# Reading a binder interface on an N-acetyltransferase, one substitution at a time

The target is an N-acetyltransferase from Chloroflexota, possibly one domain of it; enzymes of this family transfer an acetyl group from acetyl-CoA to an amine.

Target sequence: MDSEQIEVKNNPEKNRFEVILGDQIAMVQYMIAGKNIVFTHTEVPPEFEGKGIAGKMARVALDFAKDEGYRVQALCPFIAAYVRRHPEYQTITWGY

The binder is an 83-residue miniprotein.

Starting binder sequence: SEEDEEDEEEEERILIEIMKRNFRRVLKNLIREGIEDEEEAEKVIEEVDRLLERINPDSVEDFEEKRYRILRAVLELIERARR

Predicted structure:
């Protein structure tokens, strides 16, 4: 299974972006604070590793923040590292 | 090996301190933006600073649990200040 076939969904009731494959879930959790979106935690089961799922989740989550006009606060290390490597998201992330 | 285990524990402790420093920076930013009264905002920041100095998490997971509770509490304070 490659990332082109994987759908990342925003679950606003649980404040997370998620990928569900069978009984496994990967997620990027967030909290909304006025004009800020705070990415707090990322979890990727070992079964999902090496398939580009985490990177796709980061892109979908950060594109959502961009499209909605949120300023990103990157608390979780995964999102923080992704923004560091992808300058196009630095303009919407606090601390750049 | 035992040396590798000690190195991994030290690396985890360093990561926690980096994460704590970033969390403090983010919290201060959110508080200053969210609480219009500058004097009230600075009092909340001082309280948060003291709290963060006292926490001593056992692991990254433990720190993340504590961080979540603190963040949630701060966001609730900000909401009340906006009303």
């Amino acid at each position: 299974m490659d990332s082109e076939q994987i759908e990342v969904k925003n679950n606003p009731e649980k404040n997370r972006f998620e990928v569900i494959l069978g009984d496994q879930i990967a997620m990027v959790q967030y909290m909304i604070a006025g004009k800020n979106i705070v990415f707090t935690h990322t979890e990727v089961p070992p079964e999902f590793e090496g398939k580009g799922i985490a990177g796709k989740m980061a892109r979908v989550a950060l594109d959502f923040a961009k499209d909605e006009g949120y300023r990103v606060q990157a608390l979780c290390p995964f999102i923080a590292a992704y923004v560091r490597r992808h300058p196009e998201y630095q303009t919407i992330t606090w601390g750049y | 090996s035992e040396e590798d285990e000690e190195d991994e524990e030290e690396e985890e402790r360093i990561l926690i301190e980096i994460m704590k420093r970033n969390f403090r920076r983010v919290l201060k930013n959110l508080i200053r933006e969210g609480i219009e009264d500058e004097e009230e905002a600075e009092k909340v920041i001082e309280e948060v600073d003291r709290l963060l100095e006292r926490i001593n998490p056992d692991s990254v997971e433990d720190f993340e649990e504590k961080r979540y509770r603190i963040l949630r509490a701060v966001l609730e304070l900000i909401e009340r200040a906006r009303r």

Both the structures and the outcomes below are computed from modelled complexes, not measured.

## The site and the two helices that cover it

The site combines target strands (Met31, Ala33, Asn36, Val38, Thr40, His41, Arg71, Gln73) with loops carrying Gly34, Lys35, Leu75 and Trp94. Much of it is greasy, with polar and charged groups among the hydrophobic ones. The binder meets it with helices 1 and 3. On helix 1, Phe23, Arg25, Val26, Asn29, Leu30 and Glu33 run from the target's Leu75 and Trp94 toward Asn36 and Arg71. On helix 3, Tyr68, Leu71, Arg72 and Leu75 gather around the target's Met31, while Glu64 and Arg67 make hydrogen bonds nearby.

## The greasy faces of helices 1 and 3

Problem: Val26 sits in the middle of helix 1's binding face. What happens if V26A trims it?

Solution: The candidate is predicted to destabilize the complex, so the starting design stays the current lead. Val26 touches the target's Gln73, Leu75 and Trp94; the model gives Ala26 no reliable placement. A likely reason is that alanine offers less greasy surface.

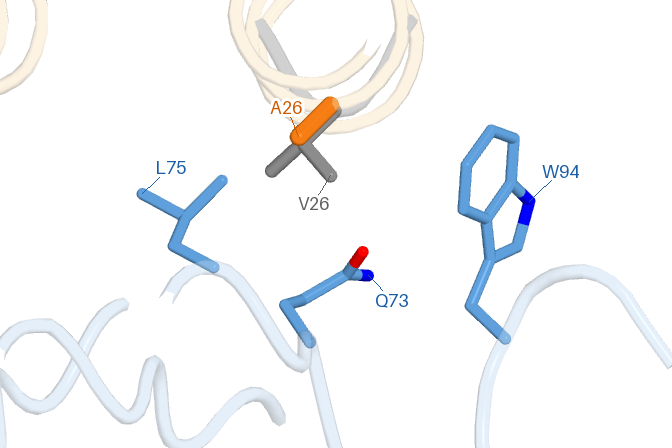
V26A beside the target's Gln73, Leu75 and Trp94, with the old side chain gray, the new one orange and target residues blue. In every panel, a dashed line is a polar contact in that particular model; some don't hold up in repeat predictions, and the text doesn't count them.

Problem: Two neighbours on helix 3 change together, Y68I and L71Y. Can the aromatic ring move from one position to the other?

Solution: This pair is predicted to destabilize the complex strongly, and neither substitution is kept. Tyr68 and Leu71 both rest against the target's Met31, and neither replacement is placed with confidence. Leucine's greasy side chain may suit position 71 better than tyrosine's polar-tipped ring, but the pair cannot show which change does the harm.

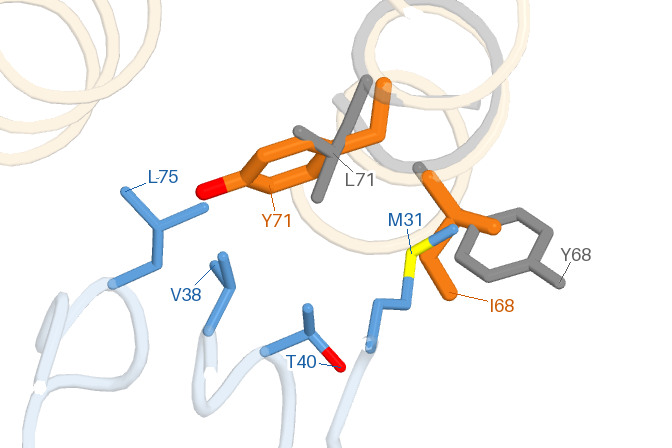
Y68I and L71Y near the target's Met31, Val38, Thr40 and Leu75.

## Along helix 1

Problem: Gly34, near the end of helix 1, has no side chain. What does G34E add?

Solution: Almost no change in stability is predicted, and the lead keeps its glycine. Gly34 has no steady contact with the target, whereas Glu34 forms hydrogen bonds to the backbone of the target's Lys35 and to Asn36. New contacts alone, then, do not guarantee a predicted gain.

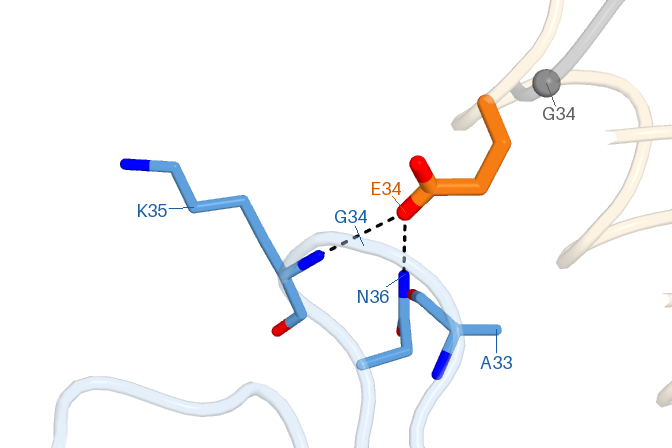
G34E near the target's Ala33, Gly34, Lys35 and Asn36.

Problem: Position 26 again, now with a long, charged side chain. How does V26R fare?

Solution: It is predicted to destabilize the complex strongly, and Val26 remains. The valine's contacts with the target's Gln73, Leu75 and Trp94 have no dependable replacement in the model. Arginine probably brings charge and bulk to a spot where a small greasy group sits well.

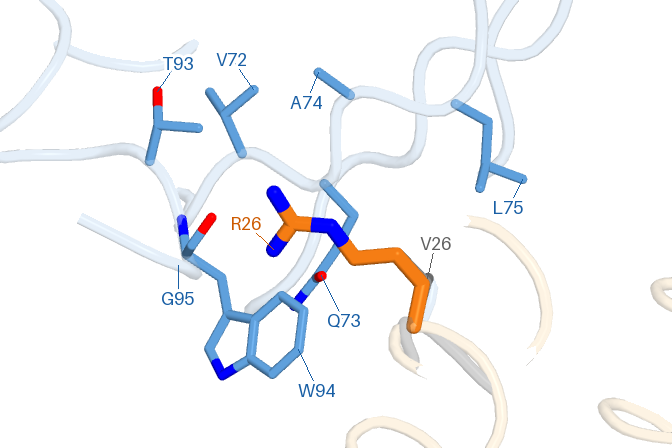
V26R among target residues including Gln73, Leu75 and Trp94.

Problem: Leu30 lies one helical turn beyond Val26. Would the larger aromatic of L30F serve here?

Solution: The model expects it to destabilize the complex, so Leu30 stays. In the lead, Leu30 lies against the target's Asn36; Phe30 has no confidently modelled position. The bulky ring may simply fit less well than leucine.

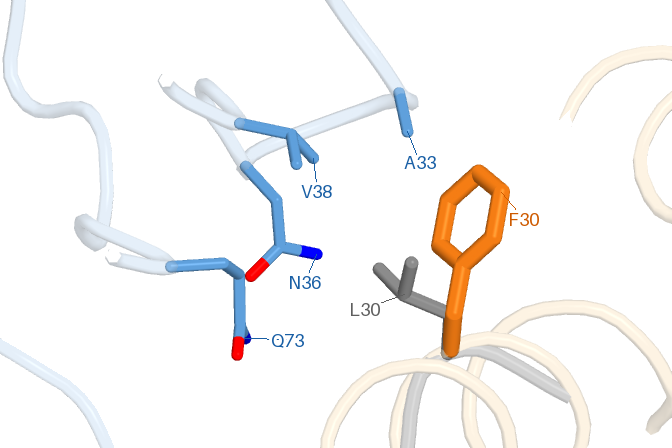
L30F near the target's Ala33, Asn36, Val38 and Gln73.

## Helix 3 and the charged positions

Problem: How much does the side chain at position 71 of helix 3 matter? L71G removes it.

Solution: The candidate is predicted to destabilize the complex, and Leu71 is retained. Its contact with the target's Met31 has no counterpart once glycine is there. Glycine has no side chain to cover a greasy neighbour, and it also tends to loosen helices; either could contribute.

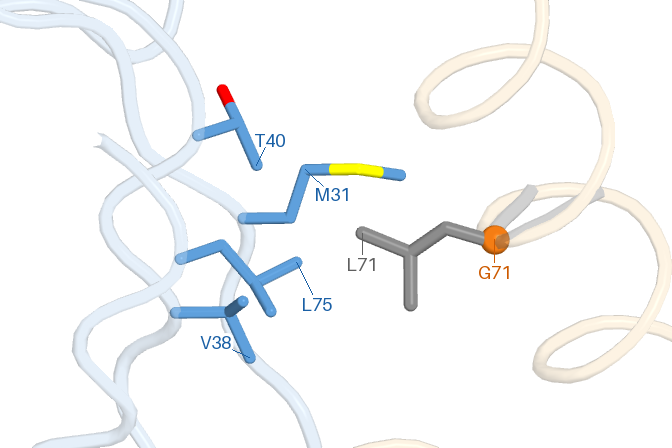
L71G near the target's Met31, Val38, Thr40 and Leu75.

Problem: Two charged residues change together while keeping their charges: E33D on helix 1 and R67K on helix 3. Does the finer chemistry matter?

Solution: Together they are predicted to stabilize the complex, and both carry forward into a new lead. Asp33 keeps the hydrogen bond to the target's Asn36 but loses Glu33's salt bridge with Arg71. Lys67 keeps its hydrogen bond to the backbone of Thr40 and its packing on Leu75, but loses the one to Leu75's backbone. Elsewhere, the binder's Asn29 gains a hydrogen bond to Trp94 and Leu30 reaches Val38, while Val26 leaves Gln73. These mixed contacts do not clearly explain the gain, and the pair does not say which substitution earns it.

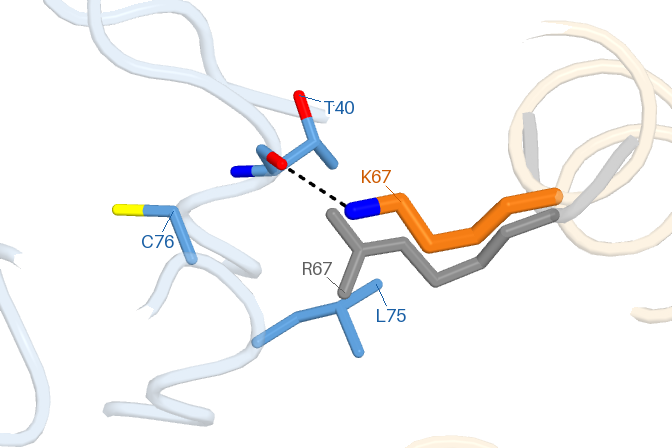
R67K near the target's Thr40, Leu75 and Cys76.

## Leu30 and the end of helix 1

Problem: What if two helix 1 positions become small or neutral polar residues, through L30Q and D33S?

Solution: The pair is predicted to destabilize the complex strongly, and the lead is unchanged. Leu30 now covers the target's Asn36, Val38 and Gln73, and Asp33 bonds to Asn36; neither new side chain settles into a trustworthy position. Losing a greasy group and a negative charge are both plausible causes, but they are not separated here.

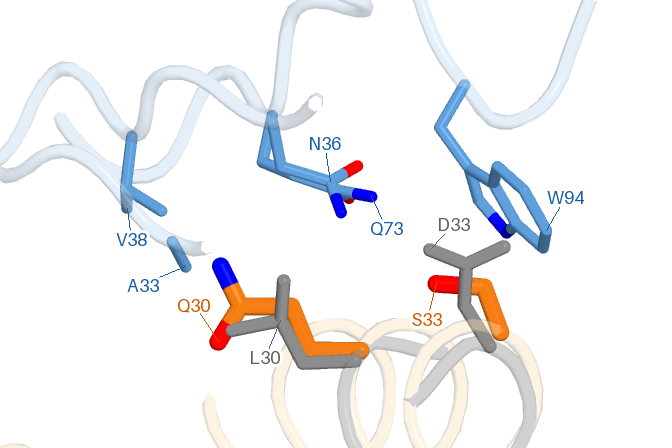
L30Q and D33S near the target's Ala33, Asn36, Val38, Gln73 and Trp94.

Problem: G34E returns, this time beside Asp33 and Lys67. Does the new background alter its effect?

Solution: Here it is predicted to stabilize the complex, and Glu34 joins the lead. It packs against the target's Ala33 and Gly34 and hydrogen-bonds to Asn36 and to the backbone of Lys35 and Asn36. Asp33 also gains a salt bridge with the target's Arg71, Leu30 trades Gln73 for Ala33, and the binder's Leu71 reaches Thr40. The same substitution was neutral before, so its value appears to depend on its surroundings.

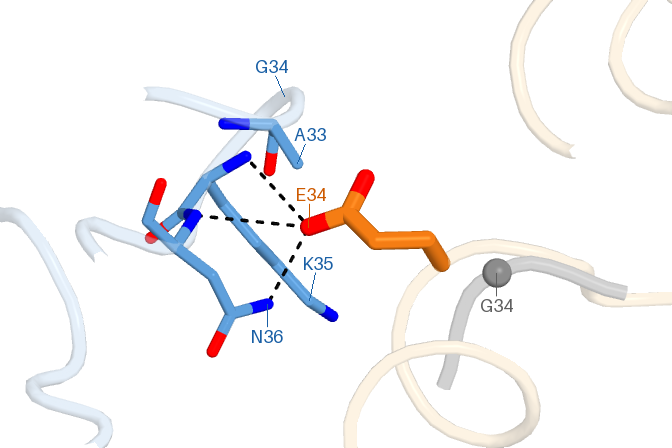
G34E near the target's Ala33, Gly34, Lys35 and Asn36.

Problem: Isoleucine is as greasy as leucine but branches differently. Is L30I an even exchange?

Solution: No; it is predicted to destabilize the complex, and Leu30 stays. Leucine touches the target's Ala33, Asn36 and Val38, while Ile30 touches Gln73 instead. The binder's Leu71 picks up Val38, which evidently does not compensate. Since greasiness hardly changes, side-chain shape is the likelier issue.

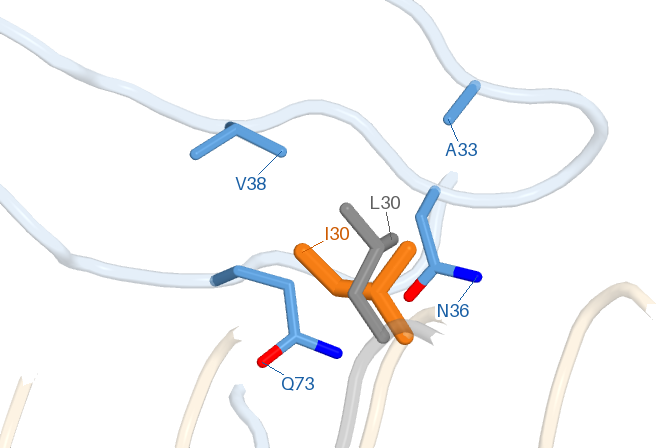
L30I near the target's Ala33, Asn36, Val38 and Gln73.

Problem: Does L30I behave differently when helix 3 also changes, through R72V?

Solution: The double candidate is again predicted to destabilize the complex, and neither substitution is adopted. Ile30 makes the same switch to the target's Gln73. Val72 still packs on Met31, as Arg72 does, but Glu34 loses its hydrogen bond to the backbone of Asn36. L30I is unfavorable by itself, so R72V's own effect stays unknown.

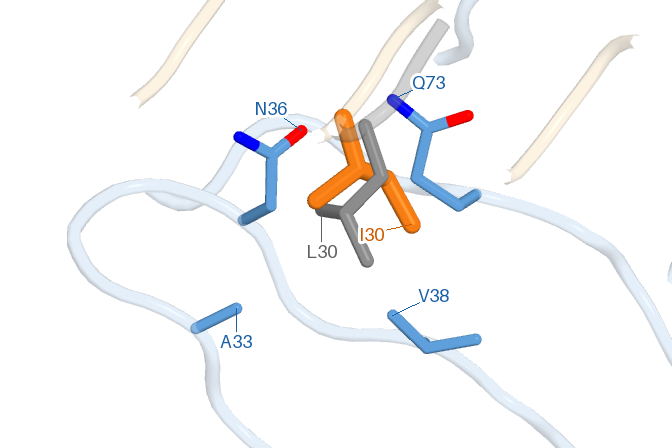
L30I, from the candidate that also carries R72V, near the target's Ala33, Asn36, Val38 and Gln73.

## Helix 1 beside the target's Leu75 and Trp94

Problem: Asn29 faces a polar and aromatic patch. Can the longer, charged side chain of N29K take over?

Solution: It is predicted to destabilize the complex strongly, so Asn29 remains. Asparagine hydrogen-bonds to the target's Gln73 and Trp94 and packs on Trp94 as well; the modelled lysine has no settled pose. A compact neutral amide probably suits this spot better than a long positive chain.

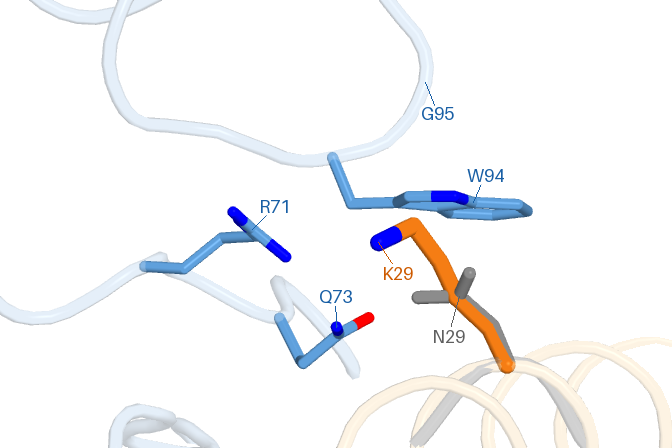
N29K near the target's Arg71, Gln73, Trp94 and Gly95.

Problem: Phe23 lies against the target's Leu75. What does a smaller, non-aromatic side chain do in F23L?

Solution: This candidate is predicted to stabilize the complex strongly, and Leu23 enters the lead. Both side chains pack on the target's Leu75, and the binder's Leu71 now reaches that residue too. Leucine's smaller size may allow a better fit, though such a modest change in contacts does not account for so large an effect.

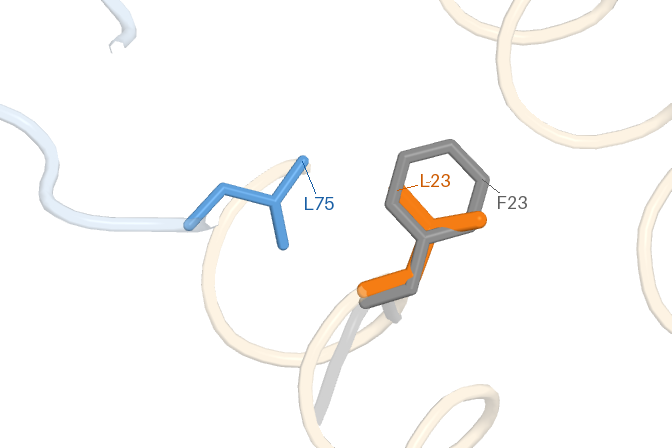
F23L beside the target's Leu75.

Problem: With Leu23 next door, is Val26 still needed? V26A asks again.

Solution: Trimming it is still predicted to destabilize the complex, and valine stays. Ala26 keeps the contact with the target's Leu75, but Leu23 loses its own, Leu30 lets go of Val38, and Asp33 loses its salt bridge with Arg71. The smaller side chain may support its surroundings less well.

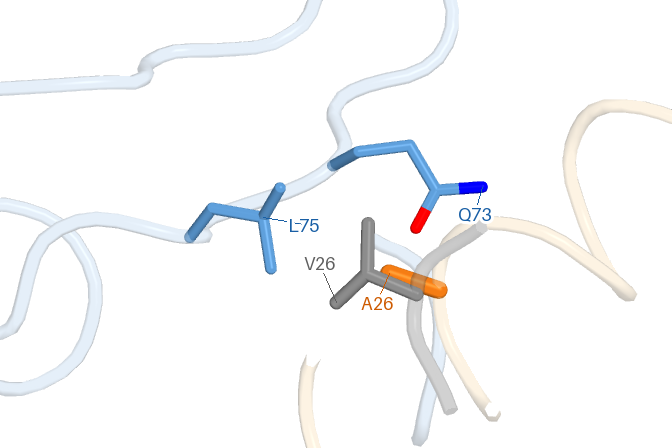
V26A near the target's Gln73 and Leu75.

## Helix 3 across the strands

Problem: Lys67 is long and positively charged. Can the neutral K67Q stand in?

Solution: It is predicted to destabilize the complex, so Lys67 is kept. Lysine hydrogen-bonds to the backbone of the target's Thr40; Gln67 loses that bond and rests on Leu75 instead. Glutamine's shorter, uncharged side chain is a plausible reason.

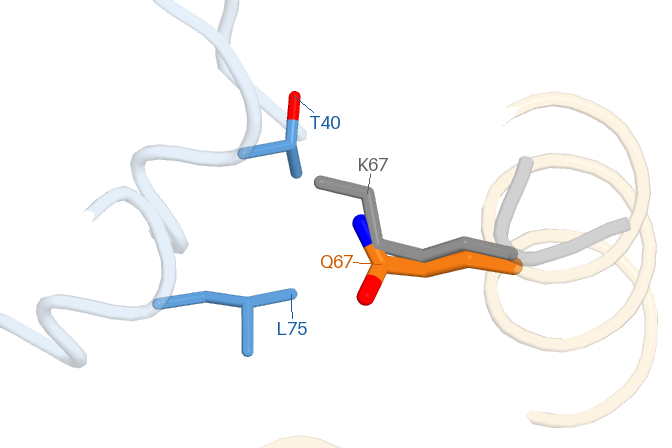
K67Q near the target's Thr40 and Leu75.

Problem: The binder's own Leu75 covers a greasy patch farther along helix 3. Does the more flexible L75M change anything?

Solution: Stability is predicted to stay about the same, and the lead keeps leucine. Either side chain packs on the target's Met31 and Ala33, which fits two greasy residues of similar size.

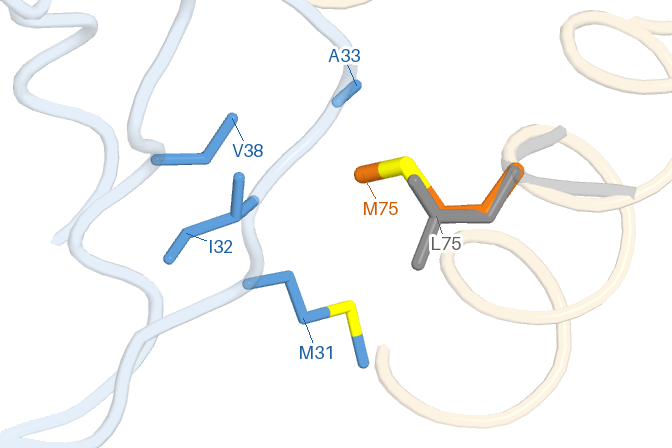
L75M near the target's Met31, Ile32, Ala33 and Val38.

## The best design

The overall best is the lead carrying F23L, E33D, G34E and R67K, and it is predicted to stabilize the complex strongly relative to the start.

Final binder sequence: SEEDEEDEEEEERILIEIMKRNLRRVLKNLIRDEIEDEEEAEKVIEEVDRLLERINPDSVEDFEEKKYRILRAVLELIERARR

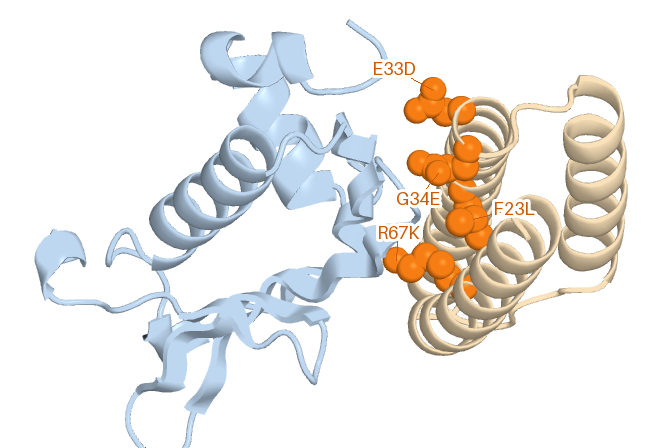
The whole final complex, with the target pale blue, the binder pale orange and the side chains that differ from the start shown as orange spheres.

## What this target wants from a binder

The predictions favor a greasy stripe on helix 1: leucine at 23, valine at 26 and leucine at 30, against the target's Leu75, Ala33 and Val38. Trimming Val26 or charging it is disfavored, as is swapping Leu30 for phenylalanine or isoleucine. Between them, position 29 favors asparagine over lysine beside Gln73 and Trp94.

At the end of helix 1, acidic residues suit the target's Asn36, Lys35 and Arg71. Glu34 helps only in the later background, and Asp33 was tested only alongside other changes, so its separate worth is uncertain.

On helix 3, the predictions favor leucine at 71 over glycine, and either leucine or methionine at 75. Lysine at 67 is preferred to glutamine, while its advantage over arginine was seen only together with E33D. Tyr68 and Arg72 both touch Met31, but neither was tested alone.

The broad pattern is to keep well-shaped greasy side chains over the hydrophobic patches, place acids near Asn36 and Arg71, and avoid bulk, charge or gaps in the middle of helix 1's binding face.